Client: What are the two sequences?

Consultant: The target is a GAF domain-containing protein from a Rhodospirillaceae bacterium, possibly just one domain of it: MSDAIPADLEALFTDTSDPDALIGALMEVYGKAVSADRCLMFLYEPSRGLSRCTHAWQARDEWALERRVEAWEPLPEGLAEEDPMFAMALHNPEALYIDNVLTADQKLVNGPYELENFKHHSLVHAPLLEDGTLYGILEPCTMAAPRSWTDHDKAVTGWTQERLLPVAKRYIAANCP

The starting design is a 79-residue minibinder: MSRFLGYFEGRDSDSYKNWLKYRDDIFDFLKELAEDDDISEEEGRELIIEFLAELGITDPAIVEFTLEAYEAFLEEKRR

Computed backbone of the complex, before any changes:
Amino acid sequence: MSDAIPADLEALFTDTSDPDALIGALMEVYGKAVSADRCLMFLYEPSRGLSRCTHAWQARDEWALERRVEAWEPLPEGLAEEDPMFAMALHNPEALYIDNVLTADQKLVNGPYELENFKHHSLVHAPLLEDGTLYGILEPCTMAAPRSWTDHDKAVTGWTQERLLPVAKRYIAANCP
Amino acid sequence: MSRFLGYFEGRDSDSYKNWLKYRDDIFDFLKELAEDDDISEEEGRELIIEFLAELGITDPAIVEFTLEAYEAFLEEKRR
Repeated sequence: MSDAIPADLEALFTDTSDPDALIGALMEVYGKAVSADRCLMFLYEPSRGLSRCTHAWQARDEWALERRVEAWEPLPEGLAEEDPMFAMALHNPEALYIDNVLTADQKLVNGPYELENFKHHSLVHAPLLEDGTLYGILEPCTMAAPRSWTDHDKAVTGWTQERLLPVAKRYIAANCP
Repeated sequence: MSRFLGYFEGRDSDSYKNWLKYRDDIFDFLKELAEDDDISEEEGRELIIEFLAELGITDPAIVEFTLEAYEAFLEEKRR
């Protein structure tokens, strides 16, 4: 029998009641489950248009996102025009799997932006979308080299998106001032 | 998120606007060059810089991205 979902990932959602602790641990557990080098959690508070990168994990210190937002900031008004992955996430709950930002369809990925600001080679852009409202993006990536995302990675990601969405909503309600 | 806007503070710049407009043509050109066995990598890089300049694209970050994309297409062909 194939074990599509790692046991430690399942246990995290069963055993951890505090949203902050759950999302924090999830970055590493999920990031490792999909063989990522870094995993980022971007959360949005939709009623006030605020955003924040709330949690991160990286396998090496030099791969940490250079600037972590210390506070919730307004979501930039032109973001959907400049970030096509964000634009897609506003209407499509399916994750995007980018094997190489350098060779991907540039109408789907703003390649110069991704390399300059995130410095990743490949990524998953996994929205937390419910009833037309975007609450966040779960974003594992590779920093060392591009890679192809496997069917198992996609199954684990979809499973995680479904379970993370209500946790993210609780986190946003409790932690966005 | 302010860094999002900051990267493209010159988002009204000609280079950025032209890159958005021509990116499909640029990537078609990169693929064509990568498949041309009579062109060295150095010659291809020079042709890309000239092509971008003719399109009004001189921003160093966009030029560098485009040259790196060319190298990535060359690597894919070698596989």

All structures and binding effects discussed here are computed, not measured.

Client: Where does the binder sit?

Consultant: It covers a target loop running through L102, T103, Q106 and K107, and the helix carrying P112, Y113 and E116. Binder W19, R23, F27 and F65 gather around this region, with Y7 against the helix. Binder F4 and L5 reach target L79 and P76.

Client: What happens with R to M at position 3 and F to I at position 65?

Consultant: That variant is predicted to bind much more weakly. Binder R3, in the N-terminal loop, trades a hydrogen bond to the backbone of target E116 for methionine contacts with F42 and C53. On the fourth helix, binder F65 spans target L102, Q106, G111, P112 and L115, whereas isoleucine reaches only P112. Losing the broad ring plausibly hurts, though either substitution could contribute.

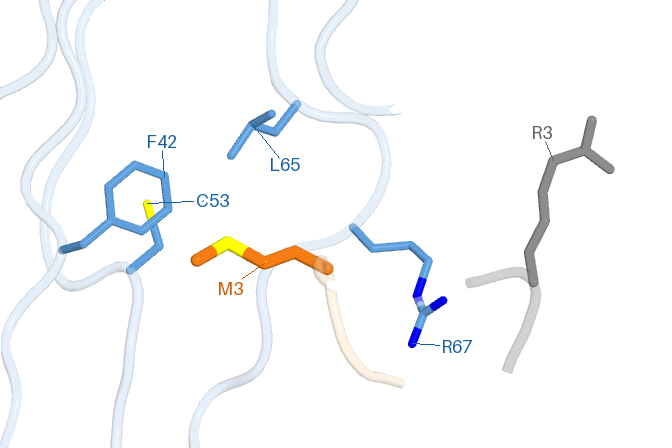
R to M at position 3 near target F42, C53, L65 and R67, with the old binder overlaid on the new pose, the old side chain gray, the new orange and target residues blue. The close-ups each come from a single predicted structure, whose polar contacts are dashed; some don't hold up in repeat predictions, and the text doesn't count them.

Client: And R to H at position 3?

Consultant: Predicted binding is essentially unchanged. Histidine gives up the bond to target E116, but settles against F42, S51, R52, C53 and V69 and hydrogen-bonds to the C53 backbone. The exchange seems even, and the starting design remains the running best.

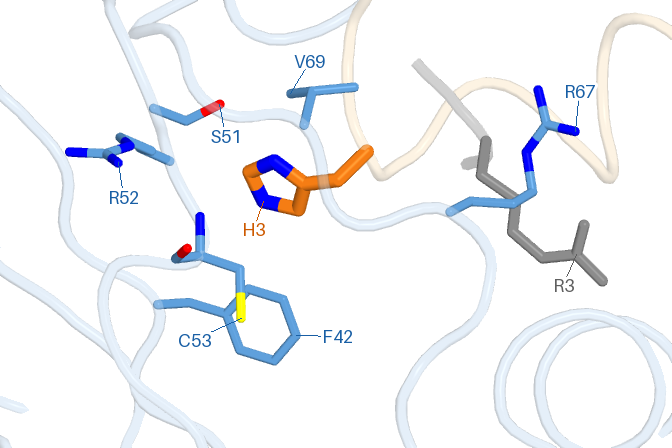
R to H at position 3, overlaid on the new pose, with target F42, S51, R52, C53 and V69.

Client: What about Y to W at position 7?

Consultant: This variant is predicted to bind more tightly and becomes the running best. On the binder's first helix, tryptophan keeps tyrosine's contacts with target P112, Y113, E116 and N117 and adds a hydrogen bond to E116. A larger ring with an NH donor probably suits this partly polar surface.

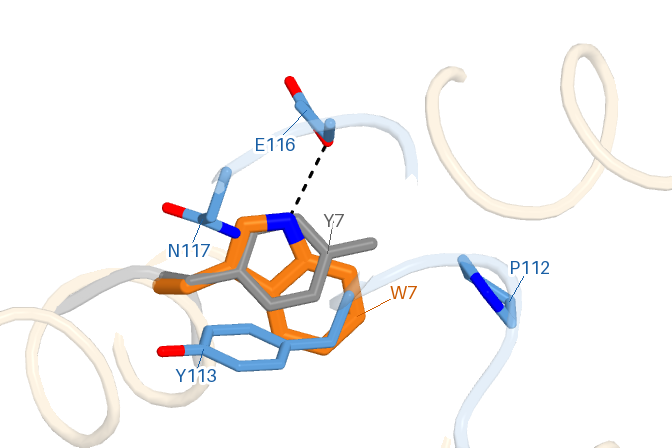
Y to W at position 7, beside target P112, Y113, E116 and N117.

Client: With W7 in place, what about R to M at position 3 and W to F at position 19?

Consultant: The pair is computed to be strongly unfavorable. Binder R3 now only grazes the target, and methionine rests against target R67. On the second helix, binder W19 touches target Q106 and P112, but phenylalanine keeps only P112. Binder W7 also loses target N117, and binder F27 loses L102.

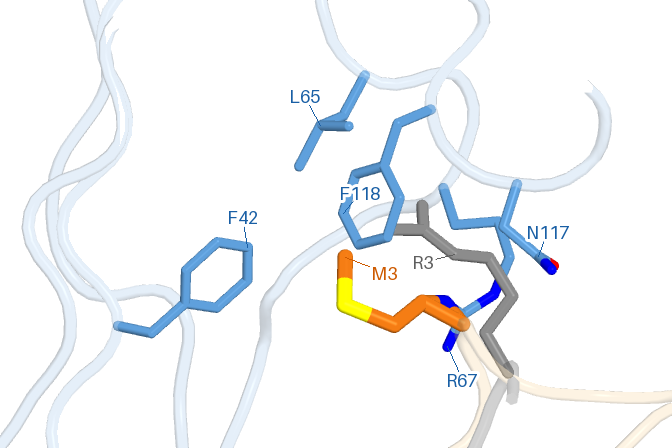
R to M at position 3, near target F42, L65, R67, N117 and F118.

Client: And W to F at position 19 alone?

Consultant: It is predicted to bind more weakly, though less severely than the pair. Again the smaller ring misses target Q106, and binder F27 leaves L102. Tryptophan's reach appears useful for linking the target's loop and helix. The comparison also suggests that M3 adds a cost of its own.

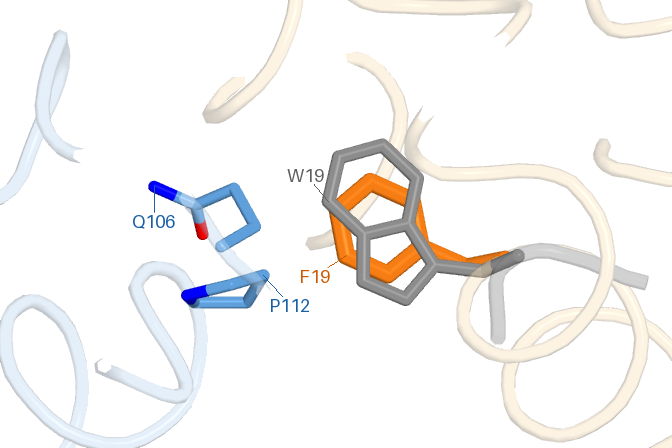
W to F at position 19, with target Q106 and P112.

Client: How do R to M at position 3 and F to I at position 65 fare alongside W7?

Consultant: Together they are computed to be unfavorable. The backbone of binder M3 hydrogen-bonds to target R67, and the pose shifts. Binder I65 touches target P112, L115 and E116 but abandons V101, L102, Q106 and G111. A short, branched side chain apparently cannot cover both loop and helix, although its effect is not isolated.

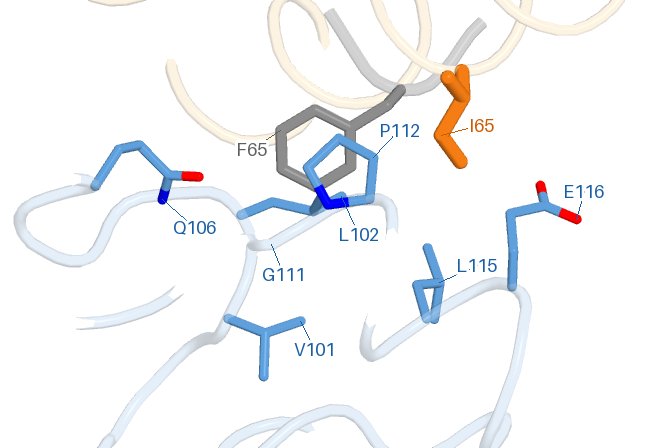
F to I at position 65, with target V101, L102, Q106, G111, P112, L115 and E116.

Client: What does L to A at position 20 do?

Consultant: Much weaker binding is predicted. Binder L20 only brushes target E82, and alanine makes no lasting contact, which hardly explains the drop. Nearby, binder Y16 loses its hydrogen bonds to target E82 and N110, so leucine may help position the second helix and its side chains.

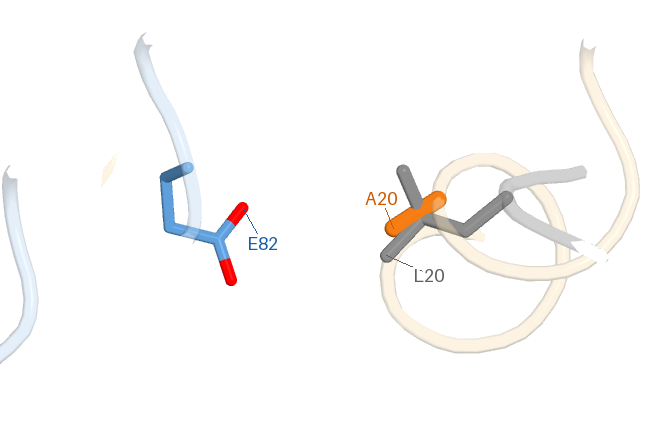
L to A at position 20, near target E82.

Client: What about L to W at position 20 with A to K at position 61?

Consultant: That combination is computed to be roughly neutral. Tryptophan extends to target E82, P84 and N110, and lysine turns a glancing contact with target E116 into a salt bridge. However, binder W7 loses target N117 and binder F65 loses Q106, perhaps cancelling the gains. Neither substitution is kept.

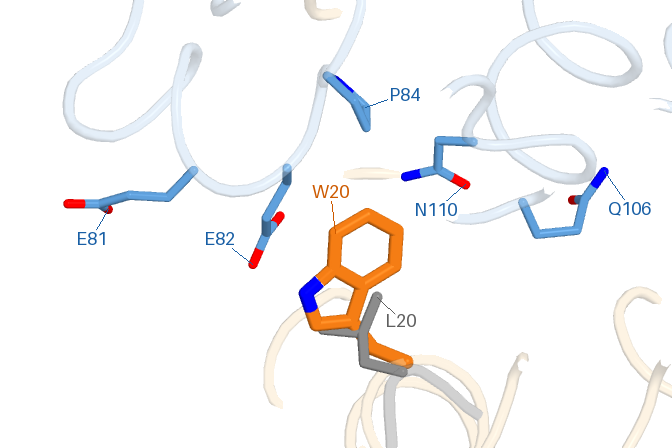
L to W at position 20, with target E81, E82, P84, Q106 and N110.

Client: And R to Y at position 3 with A to Q at position 72?

Consultant: The variant is predicted to bind more weakly. Tyrosine finds target V69, where arginine had little contact. Glutamine, on the binder's fourth helix, keeps alanine's contact with target L102, adds T103 and hydrogen-bonds to N100. Binder R11 even gains a salt bridge to target E116. These contacts leave the result unexplained.

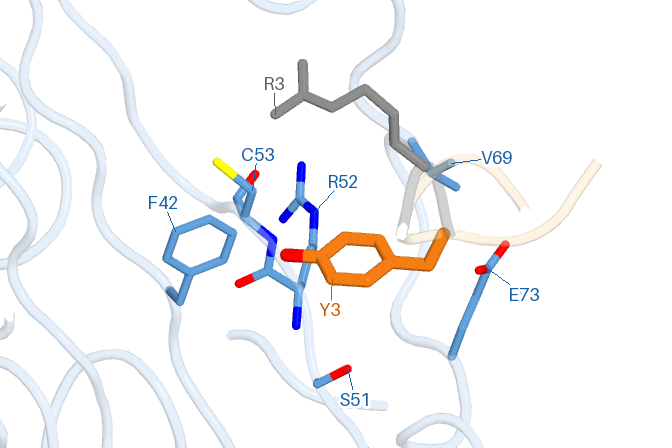
R to Y at position 3, overlaid on the new pose, with target F42, S51, R52, C53, V69 and E73.

Client: What follows from A to V at position 69?

Consultant: This substitution is computed to be strongly unfavorable. Both side chains touch target L102, but with valine the pose shifts and binder W7 loses target N117. The fourth helix probably sits too close here to admit a branched side chain.

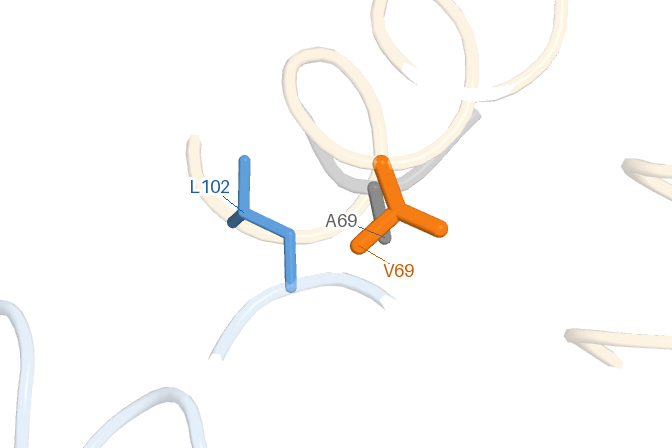
A to V at position 69, against target L102.

Client: What about W to R at position 7 and R to L at position 23?

Consultant: Binding is predicted to be far weaker. Arginine holds none of tryptophan's contacts with the target helix. Leucine still touches target Q106, but cannot hydrogen-bond to its backbone as binder R23 does, and no longer reaches K107. The pose shifts, bringing binder F4 to target Y44 and L75. Either substitution could account for the decline.

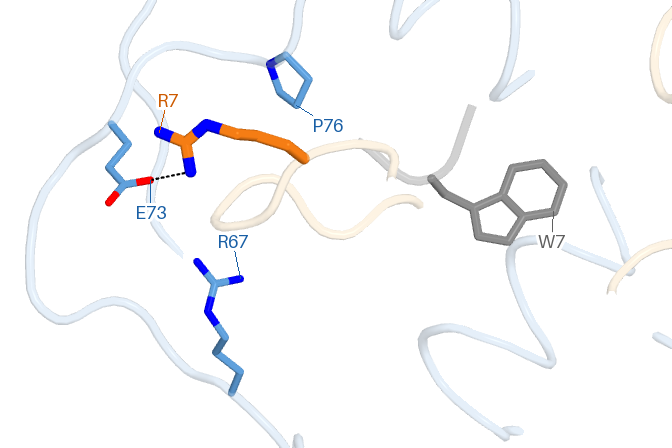
W to R at position 7, overlaid on the new pose, with target R67, E73 and P76.

Client: And F to H at position 8 with Y to E at position 16?

Consultant: This pair is predicted to bind more tightly and joins W7 in the running best. Binder F8 had rested against target E82 and Y113, and binder Y16 had hydrogen-bonded to E82 and N110, yet neither replacement keeps a steady contact. Instead the pose shifts: binder R3 meets target F42 and the Y113 backbone, and binder A61 meets E116. Binder W7 leaves target E116 and N117. The benefit may come from this reseating, and neither substitution can be credited alone.

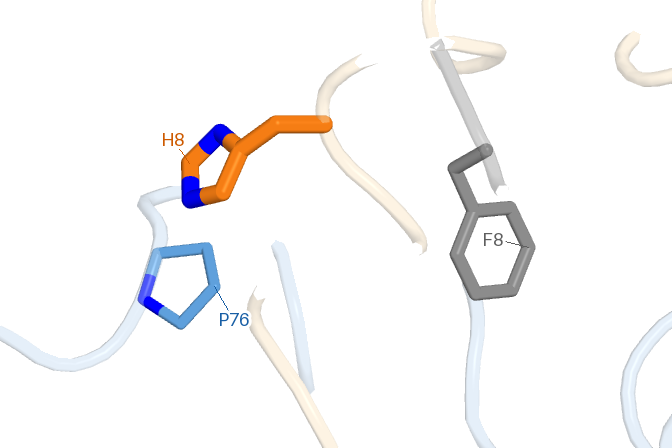
F to H at position 8, overlaid on the new pose, near target P76.

Client: From there, what about W to F at position 19 and F to Y at position 27?

Consultant: Predicted binding stays about level, so neither is carried forward. Binder F19 again keeps target P112 and loses Q106. Binder Y27 retains Q106 but swaps phenylalanine's packing against target L102 and T103 for a hydrogen bond to the L102 backbone. Binder R23 loses its bond to Q106. The new hydroxyl may offset these losses, or the new pose may tolerate F19 better.

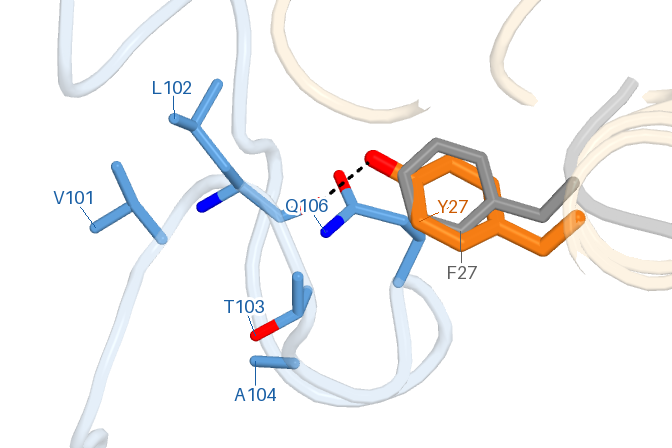
F to Y at position 27, with target V101, L102, T103, A104 and Q106.

Client: And W to N at position 19 with E to T at position 76?

Consultant: These are computed to be very unfavorable together. Asparagine merely skims target N110 and P112, where tryptophan lay against Q106 and P112. Threonine, late in the fourth helix, loses glutamate's hydrogen bond to target T103. Both side chains seem too short for their partners.

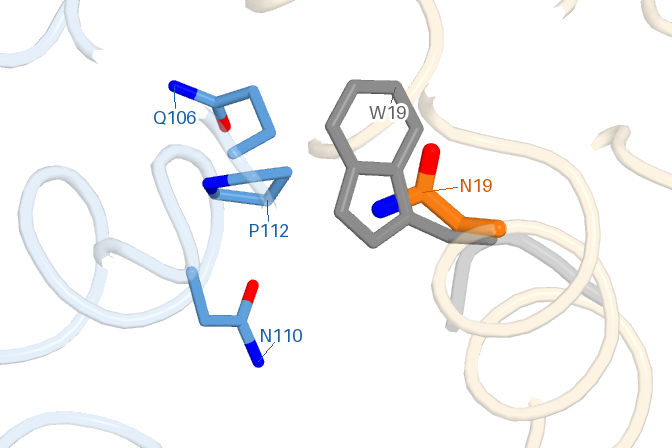
W to N at position 19, with target Q106, N110 and P112.

Client: What about R to M at position 3 and A to E at position 61?

Consultant: Weaker binding is predicted. In this pose, binder R3 lies against target F42 and F118 and forms salt bridges with E114 and E139, while methionine only brushes R67 and N117. Binder E61 still touches target E116, but now puts like charges together. Lost attraction and added repulsion are both plausible causes.

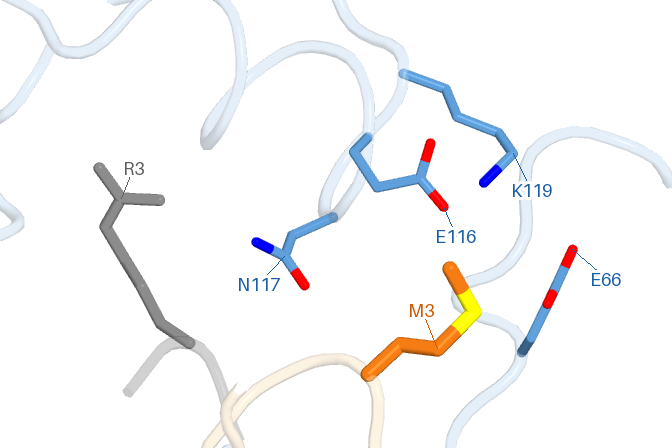
R to M at position 3, overlaid on the new pose, with target E66, E116, N117 and K119.

Client: Which design is best overall?

Consultant: The one with Y to W at position 7, F to H at position 8 and Y to E at position 16. It is predicted to bind more tightly than the start, with a confidently modelled interface: MSRFLGWHEGRDSDSEKNWLKYRDDIFDFLKELAEDDDISEEEGRELIIEFLAELGITDPAIVEFTLEAYEAFLEEKRR

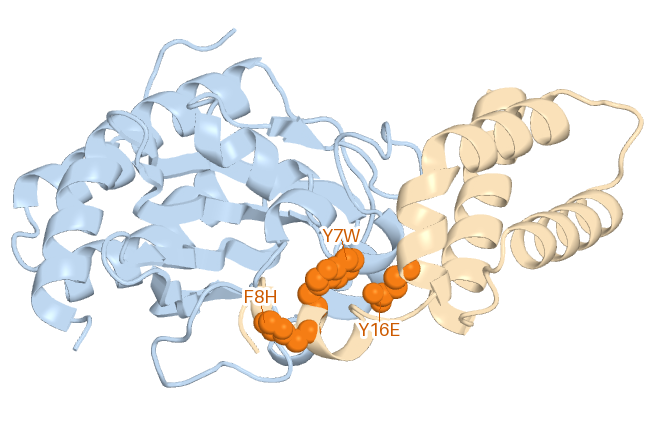
The final complex, with the target pale blue, the binder pale orange and side chains changed from the start as orange spheres.

Client: So what does this target want from a binder?

Consultant: The predictions favor aromatic coverage of the target's L102 to K107 loop and the helix around P112, supplied by binder W19, F27 and F65. They favor tryptophan at binder position 7, which ends up against target E82, N110 and Y113, beside binder F4 on a hydrophobic patch including Y44, L75 and F86. Long polar side chains complete the modelled interface: binder R3 pairs with target E114 and E139, R23 with the Q106 backbone, D24 with K107 and E76 with T103. Positions 8 and 16 can be polar and need no direct contact.

The predictions argue against alanine at binder position 20 and valine at 69. More tentatively, since the evidence comes mostly from paired substitutions, they discourage methionine at 3, smaller side chains at 19 and 65, and a negative charge at 61 facing target E116.